Researcher: The target is an SMI1/KNR4 family protein from Mucilaginibacter.

Its sequence is: MHLIKSITDIINYLKNQLHETDITLYAGATDLEIYEFEISAGVKLPDDIRQFYQFTNGFMSDEDLFRIVPLNELIHSNSLYIAEFLIYSDLWELIINPAENNYYEITCTDKDQNKLVLTTSFFEFIQHFLIGGVFEKDGLYDWTNAIAAKNRK

The starting minibinder is: MSLRERVLKYLKKLSDETLQEAIISDYDESSEKKKEAEKLMSKEDKKILKEVTEELSKVPISQLEAKAIALEGMEEVFEERKKQ

Predicted starting complex, target first:
């Protein structure tokens, strides 16, 4: 898909092009599951992330060993590690700012143990995975390295 | 059967190469090393790693605890193979 500008565009892509991917979608989260998550985690899910999890409670990519994590698995840590690669080898953290409605960051930790903010838009994070997976051009690590290089300036 | 024992049953099916690369990947945070490790893993070994992920996801533990269990299990299997 040439142009993705929203989480709705991500959802439509996954509905229409799943057979072209190695992604297995989990069943969408119910309102009760989201409520229980929000109570347990002490946060309110941003609207776009809620919309995504109502469509699918995460997914698994077999060939990339990449996973968007179901809500019930996030509540066992003080950090919301919303995505992972290779049996938790790398983790991406969702940081929700309770003082600013619907504001959040997707972060990772670089080789020097510094947190790096990748995006404030969940659709952009997913888009990079859909374009280049974890390792390929415009994929998650290529994008991360570009951000890290820019921040060094 | 304990979570650790269930995880070990799957990890014992991995090739030596996959065990070594997965252990190295957990200790080395470089994206280049992780990319090389992933390329060396067979499709069959990736299926086994998916099964390990699914077993770990069934229990109410944090992702960091799950990581520790998987890494310790891989090291245990690797060390047992060195004794043979």
């Amino acid at each position: 898909m040439h142009l993705i500008k929203s989480i709705t565009d991500i959802i439509n892509y996954l509905k229409n092009q799943l057979h072209e991917t190695d992604i297995t979608l989990y069943a969408g989260a119910t309102d009760l599951e989201i409520y229980e998550f929000e109570i347990s985690a002490g946060v309110k899910l941003p609207d776009d992330i809620r919309q995504f999890y109502q469509f699918t409670n995460g997914f698994m990519s077999d060939e990339d060993l990449f996973r968007i994590v179901p809500l019930n698995e996030l509540i066992h840590s003080n950090s919301l590690y919303i995505a992972e690669f290779l049996i938790y080898s790398d983790l991406w953290e969702l940081i929700i700012n309770p003082a600013e409605n619907n504001y959040y960051e997707i972060t990772c930790t670089d080789k020097d143990q510094n947190k790096l903010v990748l995006t404030t838009s969940f659709f952009e994070f997913i888009q990079h995975f859909l374009i280049g997976g974890v390792f390929e051009k415009d994929g998650l690590y290529d994008w991360t390295n570009a951000i890290a290089a820019k921040n060094r300036k | 059967m304990s979570l650790r024992e269930r995880v070990l049953k799957y990890l014992k099916k991995l090739s030596d190469e996959t065990l070594q690369e997965a252990i190295i990947s957990d200790y080395d945070e470089s994206s280049e090393k992780k990319k090389e490790a992933e390329k060396l893993m067979s499709k069959e070994d990736k299926k086994i790693l998916k099964e390990v992920t699914e077993e770990l996801s069934k229990v109410p533990i944090s992702q960091l605890e799950a990581k520790a269990i998987a890494l310790e299990g891989m090291e245990e299997v690797f060390e047992e193979r060195k004794k043979q």

Modeller: All structures and binding effects here are computed predictions, which only experiments could confirm.

Researcher: The first step is K34->R, in helix 3 of the binder. What does it do?

Modeller: Predicted binding stays about the same, so K34 remains. Arginine keeps lysine's salt bridge to target D90 and its packing against target F135 and Y141. It adds contact with target F85 and hydrogen bonds to target Y141 and the S89 backbone, but binder K35 loses its salt bridge to target E136, which may offset those gains.

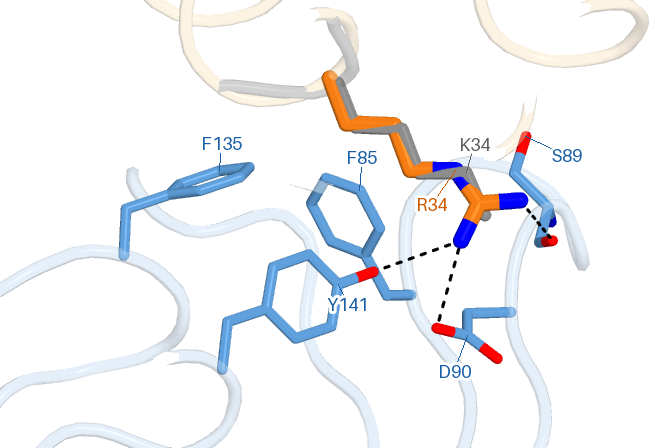
Binder K34->R, with the old side chain gray, the new one orange, and target F85, S89, D90, F135 and Y141 blue. Here and below, any dashes link polar atoms that lie close in one sampled model; some don't hold up in repeat predictions, and the text doesn't count them.

Researcher: What about K43->E, in helix 4?

Modeller: It is level by the score and is not kept. Lysine only grazes target E63, and glutamate makes no lasting contact, so this position seems too peripheral for a charge reversal to matter.

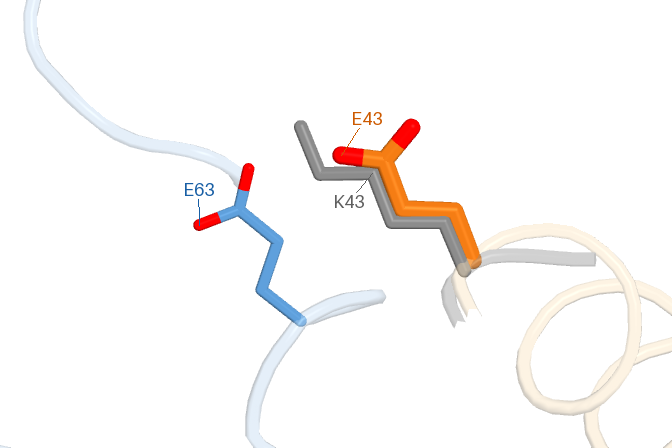
Binder K43->E, shown with target E63.

Researcher: How does A66->S, in helix 5, fare?

Modeller: It is predicted to bind far worse, so A66 stays. Alanine rests its methyl group against target Y88, whereas the serine variant cannot be placed reliably on the target. With no new contacts to inspect, I can only infer that a polar hydroxyl is costly to bury against that ring.

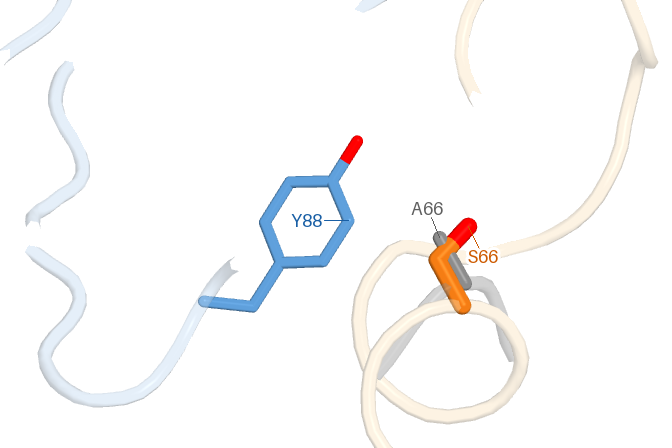
Binder A66->S, shown with target Y88.

Researcher: And E29->D/K67->M, in a loop and helix 5?

Modeller: The modelled interface deteriorates sharply, and both changes are dropped. In the parent sequence, E29 hydrogen-bonds to target Q113, while K67 lies against target Y88 and bonds to the target's S89 backbone. The variant has no dependable bound arrangement. Aspartate has less reach and methionine lacks lysine's hydrogen-bond donor, but either change could be responsible.

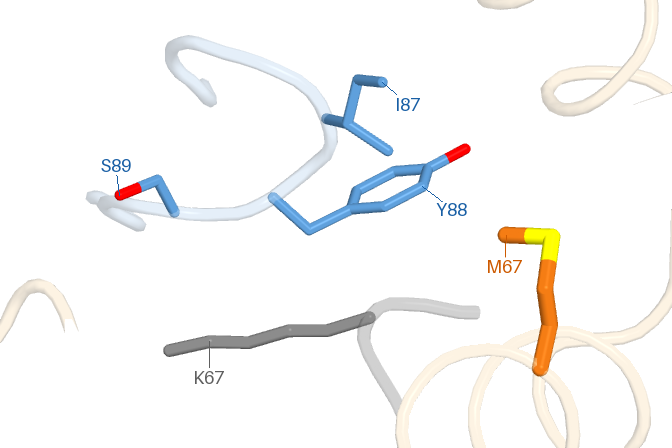
Binder K67->M, with the variant laid onto the parent's pose, beside target I87, Y88 and S89.

Researcher: What happens with T53->R/M74->L, in helices 4 and 5?

Modeller: The pair is predicted to bind better and becomes the parent sequence. T53 touches target R67; arginine also reaches target M60 and Y88, although it brings its positive charge close to that of target R67. M74 has no stable contact, whereas leucine meets the hydrophobic side chain of target I87. Binder K46 also gains a salt bridge to target E63. This step alone cannot divide the credit.

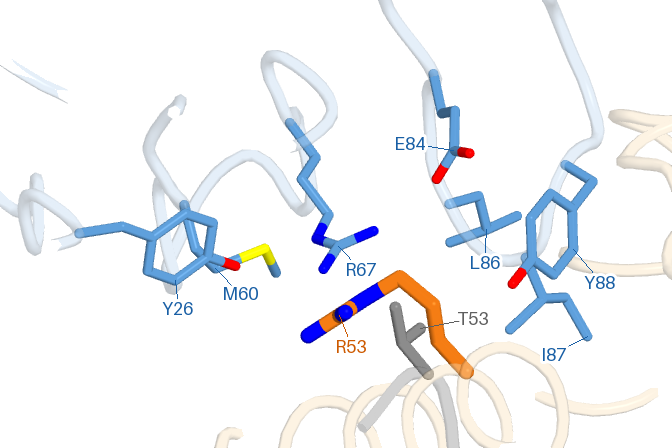
Binder T53->R among target residues including M60, R67, I87 and Y88.

Researcher: What does S62->N do, in the loop before helix 5?

Modeller: It is inferior by the score, so S62 stays. Serine touches target S77, and the larger asparagine touches both target H76 and S77. The contacts do not explain the decline.

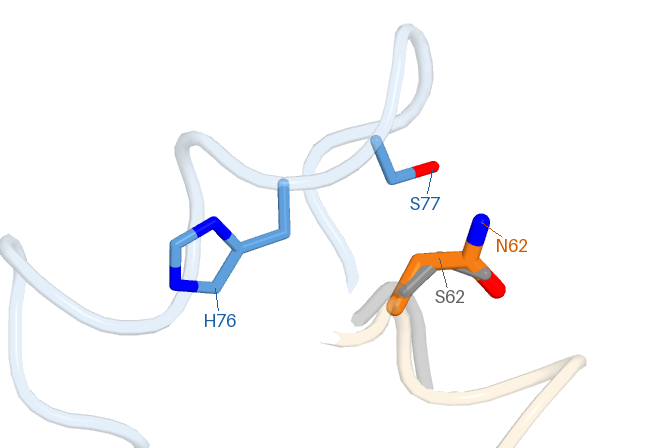
Binder S62->N beside target H76 and S77.

Researcher: How about D26->L, in helix 2?

Modeller: The modelled interface holds roughly steady, and the change is not adopted. Leucine still touches target S89 but cannot make aspartate's hydrogen bond to it. The backbone of binder S25 picks up a bond to that serine, while binder K67 loses one to the target's Y88 backbone. The gains and losses may roughly cancel.

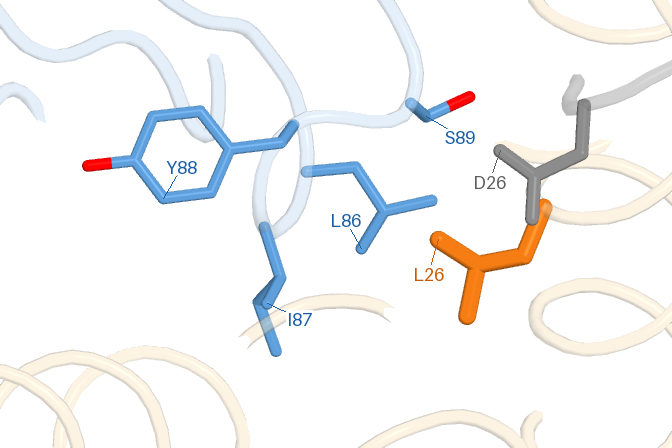
Binder D26->L beside target L86, I87, Y88 and S89.

Researcher: What comes of K34->T, in helix 3?

Modeller: It is predicted to bind worse, so lysine stays. K34 pairs with target D90 and lies against target F135 and Y141, and threonine maintains none of this. Binder K35 also loses its salt bridge to target E136. Since arginine is tolerated, a long, positive side chain seems to suit this mixed acidic and aromatic patch.

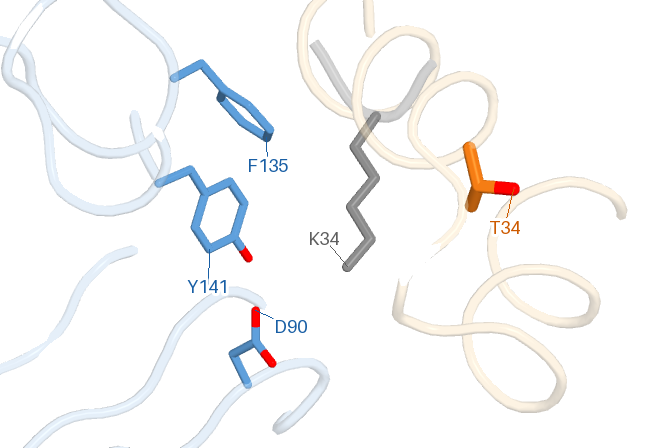
Binder K34->T, shown with target D90, F135 and Y141.

Researcher: And S57->K/A66->Y together?

Modeller: That variant is far inferior by the score and is set aside. In the parent sequence, S57 in helix 4 just brushes target R67, E73 and Y88, and A66 sits against that same tyrosine. No trustworthy complex emerges for the variant. A bulky ring with a polar tip may fit poorly at binder position 66, though the lysine could contribute too.

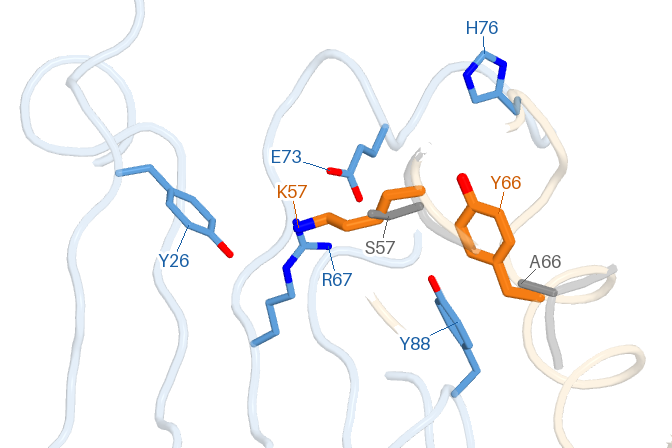
Binder S57->K/A66->Y laid onto the parent's pose, near target R67, E73, H76 and Y88.

Researcher: What about D26->H, in helix 2?

Modeller: The modelled interface improves, and H26 joins the parent sequence. Aspartate touches and hydrogen-bonds to target S89; histidine keeps the packing and bonds to the backbone of target I87 instead. As leucine makes little difference here, removing the charge is probably not enough. A ring that can both pack and donate a hydrogen bond may be what helps.

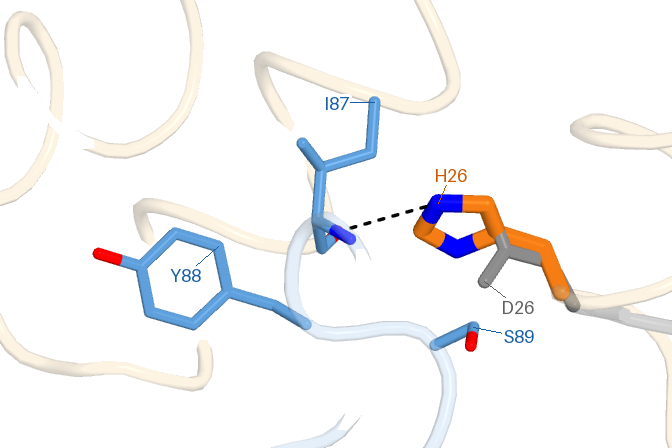
Binder D26->H beside target I87, Y88 and S89.

Researcher: How does L56->I/A66->D, in helices 4 and 5, compare?

Modeller: It is predicted to bind much worse, and neither change is kept. Binder L56 and A66 both rest against target Y88. Isoleucine gives up that contact and only skims target I87, while aspartate stays against the ring and brings a negative charge near target E73. Lost packing and repulsion are both plausible causes, and the pair does not separate them.

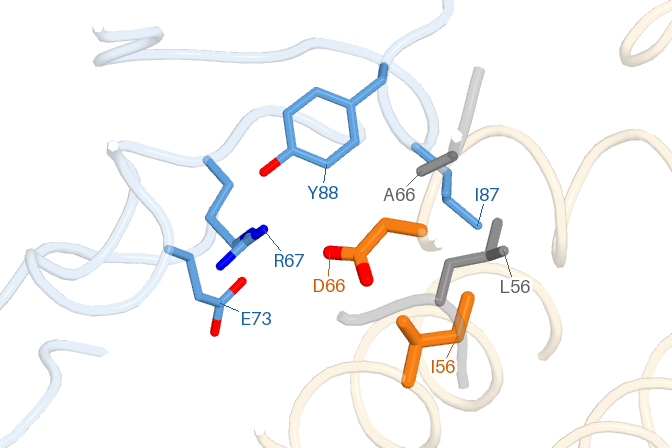
Binder L56->I/A66->D, shown with target R67, E73, I87 and Y88.

Researcher: What does R53->T, restoring the starting residue in helix 4, do?

Modeller: It is superior by the score and becomes the parent sequence. Threonine gives up arginine's contacts with target M60 and Y88 but still touches target R67, now without a second positive charge beside it. Binder L49 also gains contact with target L65. Relief of repulsion probably outweighs the lost packing, which suggests that L74 supplies the benefit in T53->R/M74->L, although the background now includes H26.

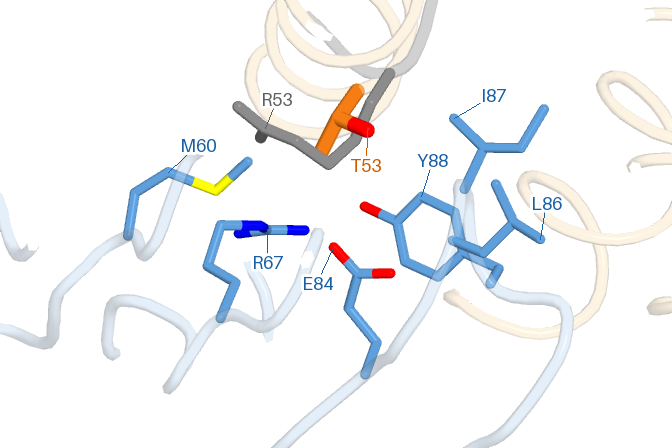
Binder R53->T among target residues including M60, R67, E84 and Y88.

Researcher: And E38->F, in helix 3?

Modeller: Predicted binding is essentially unchanged, so the parent sequence keeps E38. Glutamate touches target F135 but sits near the similarly charged target D64. Phenylalanine removes that pairing and spreads over target E63, D64, L65, F85 and F135. Meanwhile binder S57 loses hydrogen bonds to target R67 and E73, and binder K34 loses packing with target D90, perhaps cancelling the benefit.

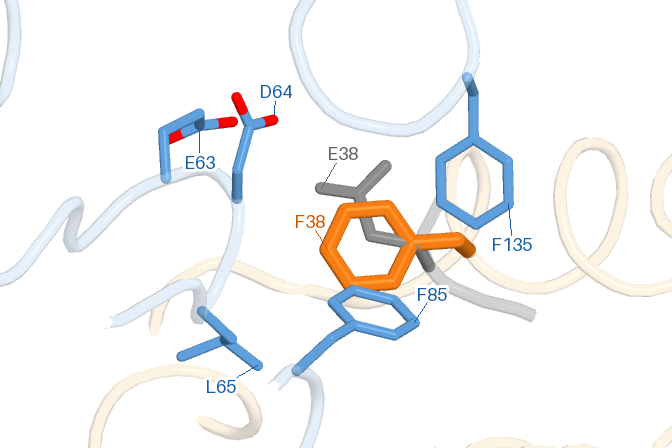
Binder E38->F, shown with target E63, D64, L65, F85 and F135.

Researcher: What about S57->K on its own?

Modeller: The modelled interface deteriorates, and S57 stays. In this parent sequence, serine hydrogen-bonds to target R67 and E73. Lysine forms salt bridges to target E73 and E84 and a hydrogen bond to target Y88, but places its charge near target R67. As at binder position 53, that repulsion may outweigh the new contacts, and binder L49 also loses its hold on target L65. The decline is smaller than for S57->K/A66->Y, hinting that the tyrosine adds harm, though the parent sequences differ.

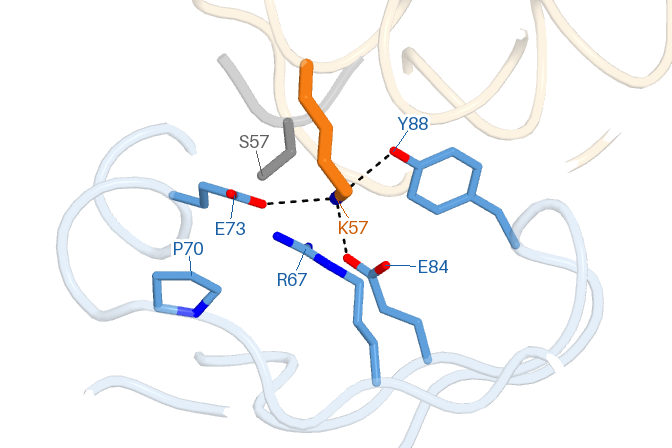
Binder S57->K beside target R67, P70, E73, E84 and Y88.

Researcher: How does L49->S, in helix 4, fare?

Modeller: It is predicted to bind worse and is discarded. Leucine lies against target L65 and I87. Serine still touches both, but a small polar group presumably covers these hydrophobic side chains poorly. Binder A70 and L74 also lose contact with target I87, so the effect seems to spread to helix 5.

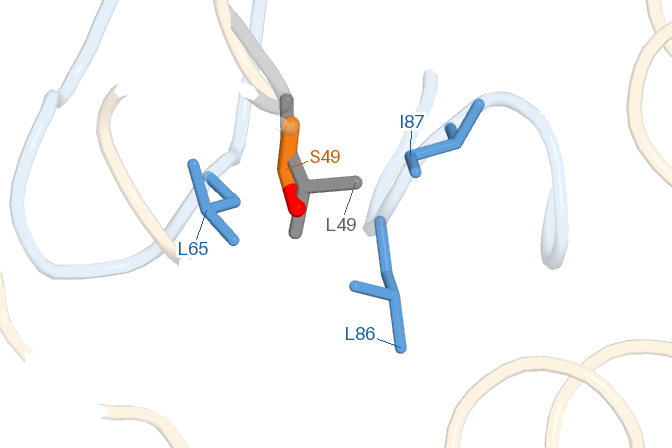
Binder L49->S beside target L65, L86 and I87.

Researcher: What happens with E21->A/E38->F, in helices 2 and 3?

Modeller: The modelled interface improves, and both changes enter the parent sequence. E21 has no persistent target contact; alanine lightly touches target L86, and binder S25 now packs there too. F38 again replaces a charge near target D64 with a ring against target D64, L65, F85 and F135, although binder K34 loses its salt bridge to target D90. Since E38->F alone is neutral on the same parent sequence, A21 appears to matter, but whether it needs F38 is unknown.

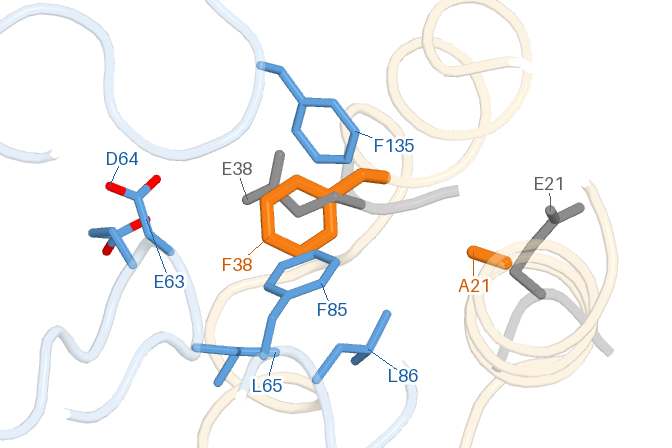
Binder E21->A/E38->F, shown with target E63, D64, L65, F85, L86 and F135.

Researcher: And K46->R/K67->Q, in helices 4 and 5?

Modeller: The variant is comparable by the score, and both lysines stay. Arginine keeps K46's packing against target E63 and L65 and its bond to the target's E63 backbone, but loses the salt bridge to that residue. Glutamine keeps K67's packing and backbone bond with target Y88, but not the bond to target S89. A positive charge at binder position 67 therefore looks dispensable, at least in this pair.

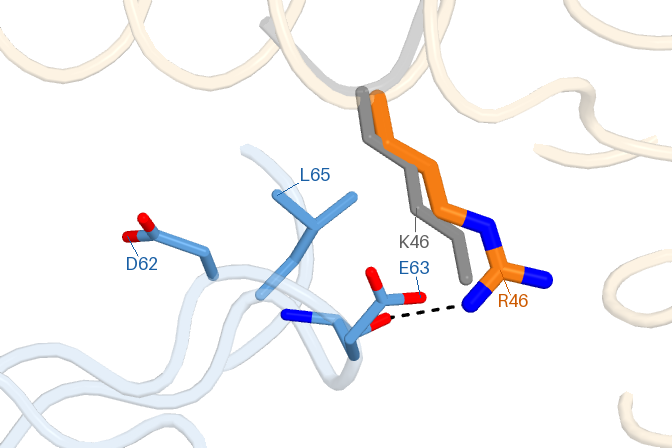
Binder K46->R beside target D62, E63 and L65.

Researcher: What about K50->L/I61->W, in helix 4 and the loop after it?

Modeller: The pair is predicted to bind about as well as the parent sequence and is not carried forward. Leucine loses lysine's salt bridge to target D62, keeps the packing with target M60 and D62, and adds target L65, possibly an even trade. At binder position 61, isoleucine and tryptophan alike only graze target H76.

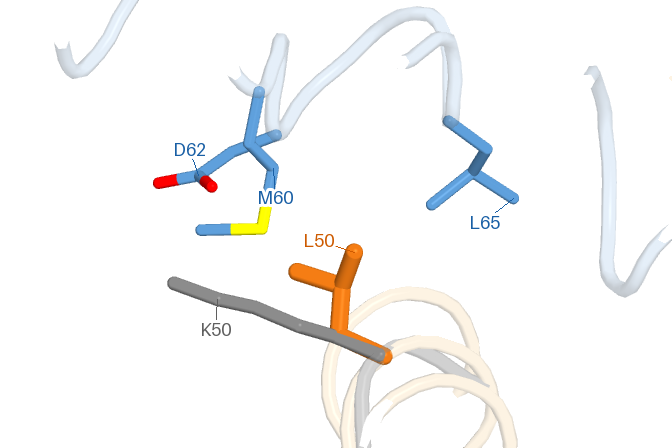
Binder K50->L beside target M60, D62 and L65.

Researcher: How does S25->E/A66->L, in helices 2 and 5, compare?

Modeller: The modelled interface is about as good as before, so the parent sequence stands. S25 touches target L86 and hydrogen-bonds to target S89; glutamate loses that bond and lies against target F85 and L86. Leucine, like alanine, rests on target Y88. Binder position 66 can thus take a larger side chain, at least in this pair, so polarity fits the results for serine, aspartate and tyrosine better than size alone does.

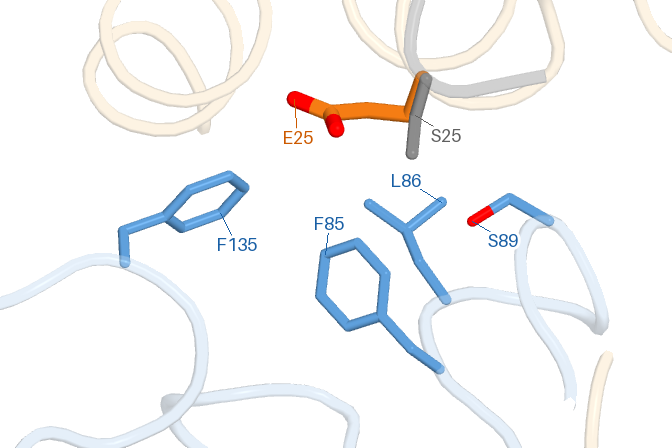
Binder S25->E, shown with target F85, L86, S89 and F135.

Researcher: Which design comes out best overall?

Modeller: The one carrying E21->A/D26->H/E38->F/M74->L. It is predicted to bind far better than the starting design, and its interface is modelled with confidence.

Its sequence is: MSLRERVLKYLKKLSDETLQAAIISHYDESSEKKKEAFKLMSKEDKKILKEVTEELSKVPISQLEAKAIALEGLEEVFEERKKQ

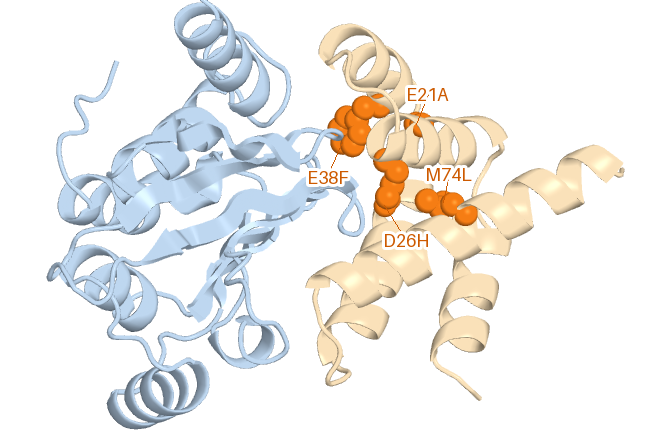
The whole final complex, with the target pale blue, the binder pale orange, and side chains that differ from the start as orange spheres.

Researcher: What does this target want from a binder?

Modeller: The predictions favor nonpolar cover for the target's L86, I87 and Y88 loop and for nearby target L65. Binder L49, V52, A70 and L74 gather around target I87, while binder L56 and A66 meet target Y88. Position 49 does better with leucine than serine, and position 66 suits alanine, with leucine apparently tolerated. Binder Q63 and K67 add hydrogen bonds to the target's backbone, and histidine is the preferred residue at binder position 26, where it packs against target I87 and S89 in the final design.

Near target F135, the predictions favor a long, positive side chain at binder position 34, and F38 is part of a gain only alongside A21. Beside target R67, they favor small, neutral, polar residues, as in binder T53 and S57, and in the following loop they prefer S62 to asparagine. Binder positions 43, 46, 50 and 61 appear to tolerate the changes tried.

The things to avoid are polar or charged groups at binder position 66, positive charge next to target R67, and short polar replacements for binder K34 or L49. Extra contacts alone are a poor guide, since several variants gain them with no improvement in predicted binding.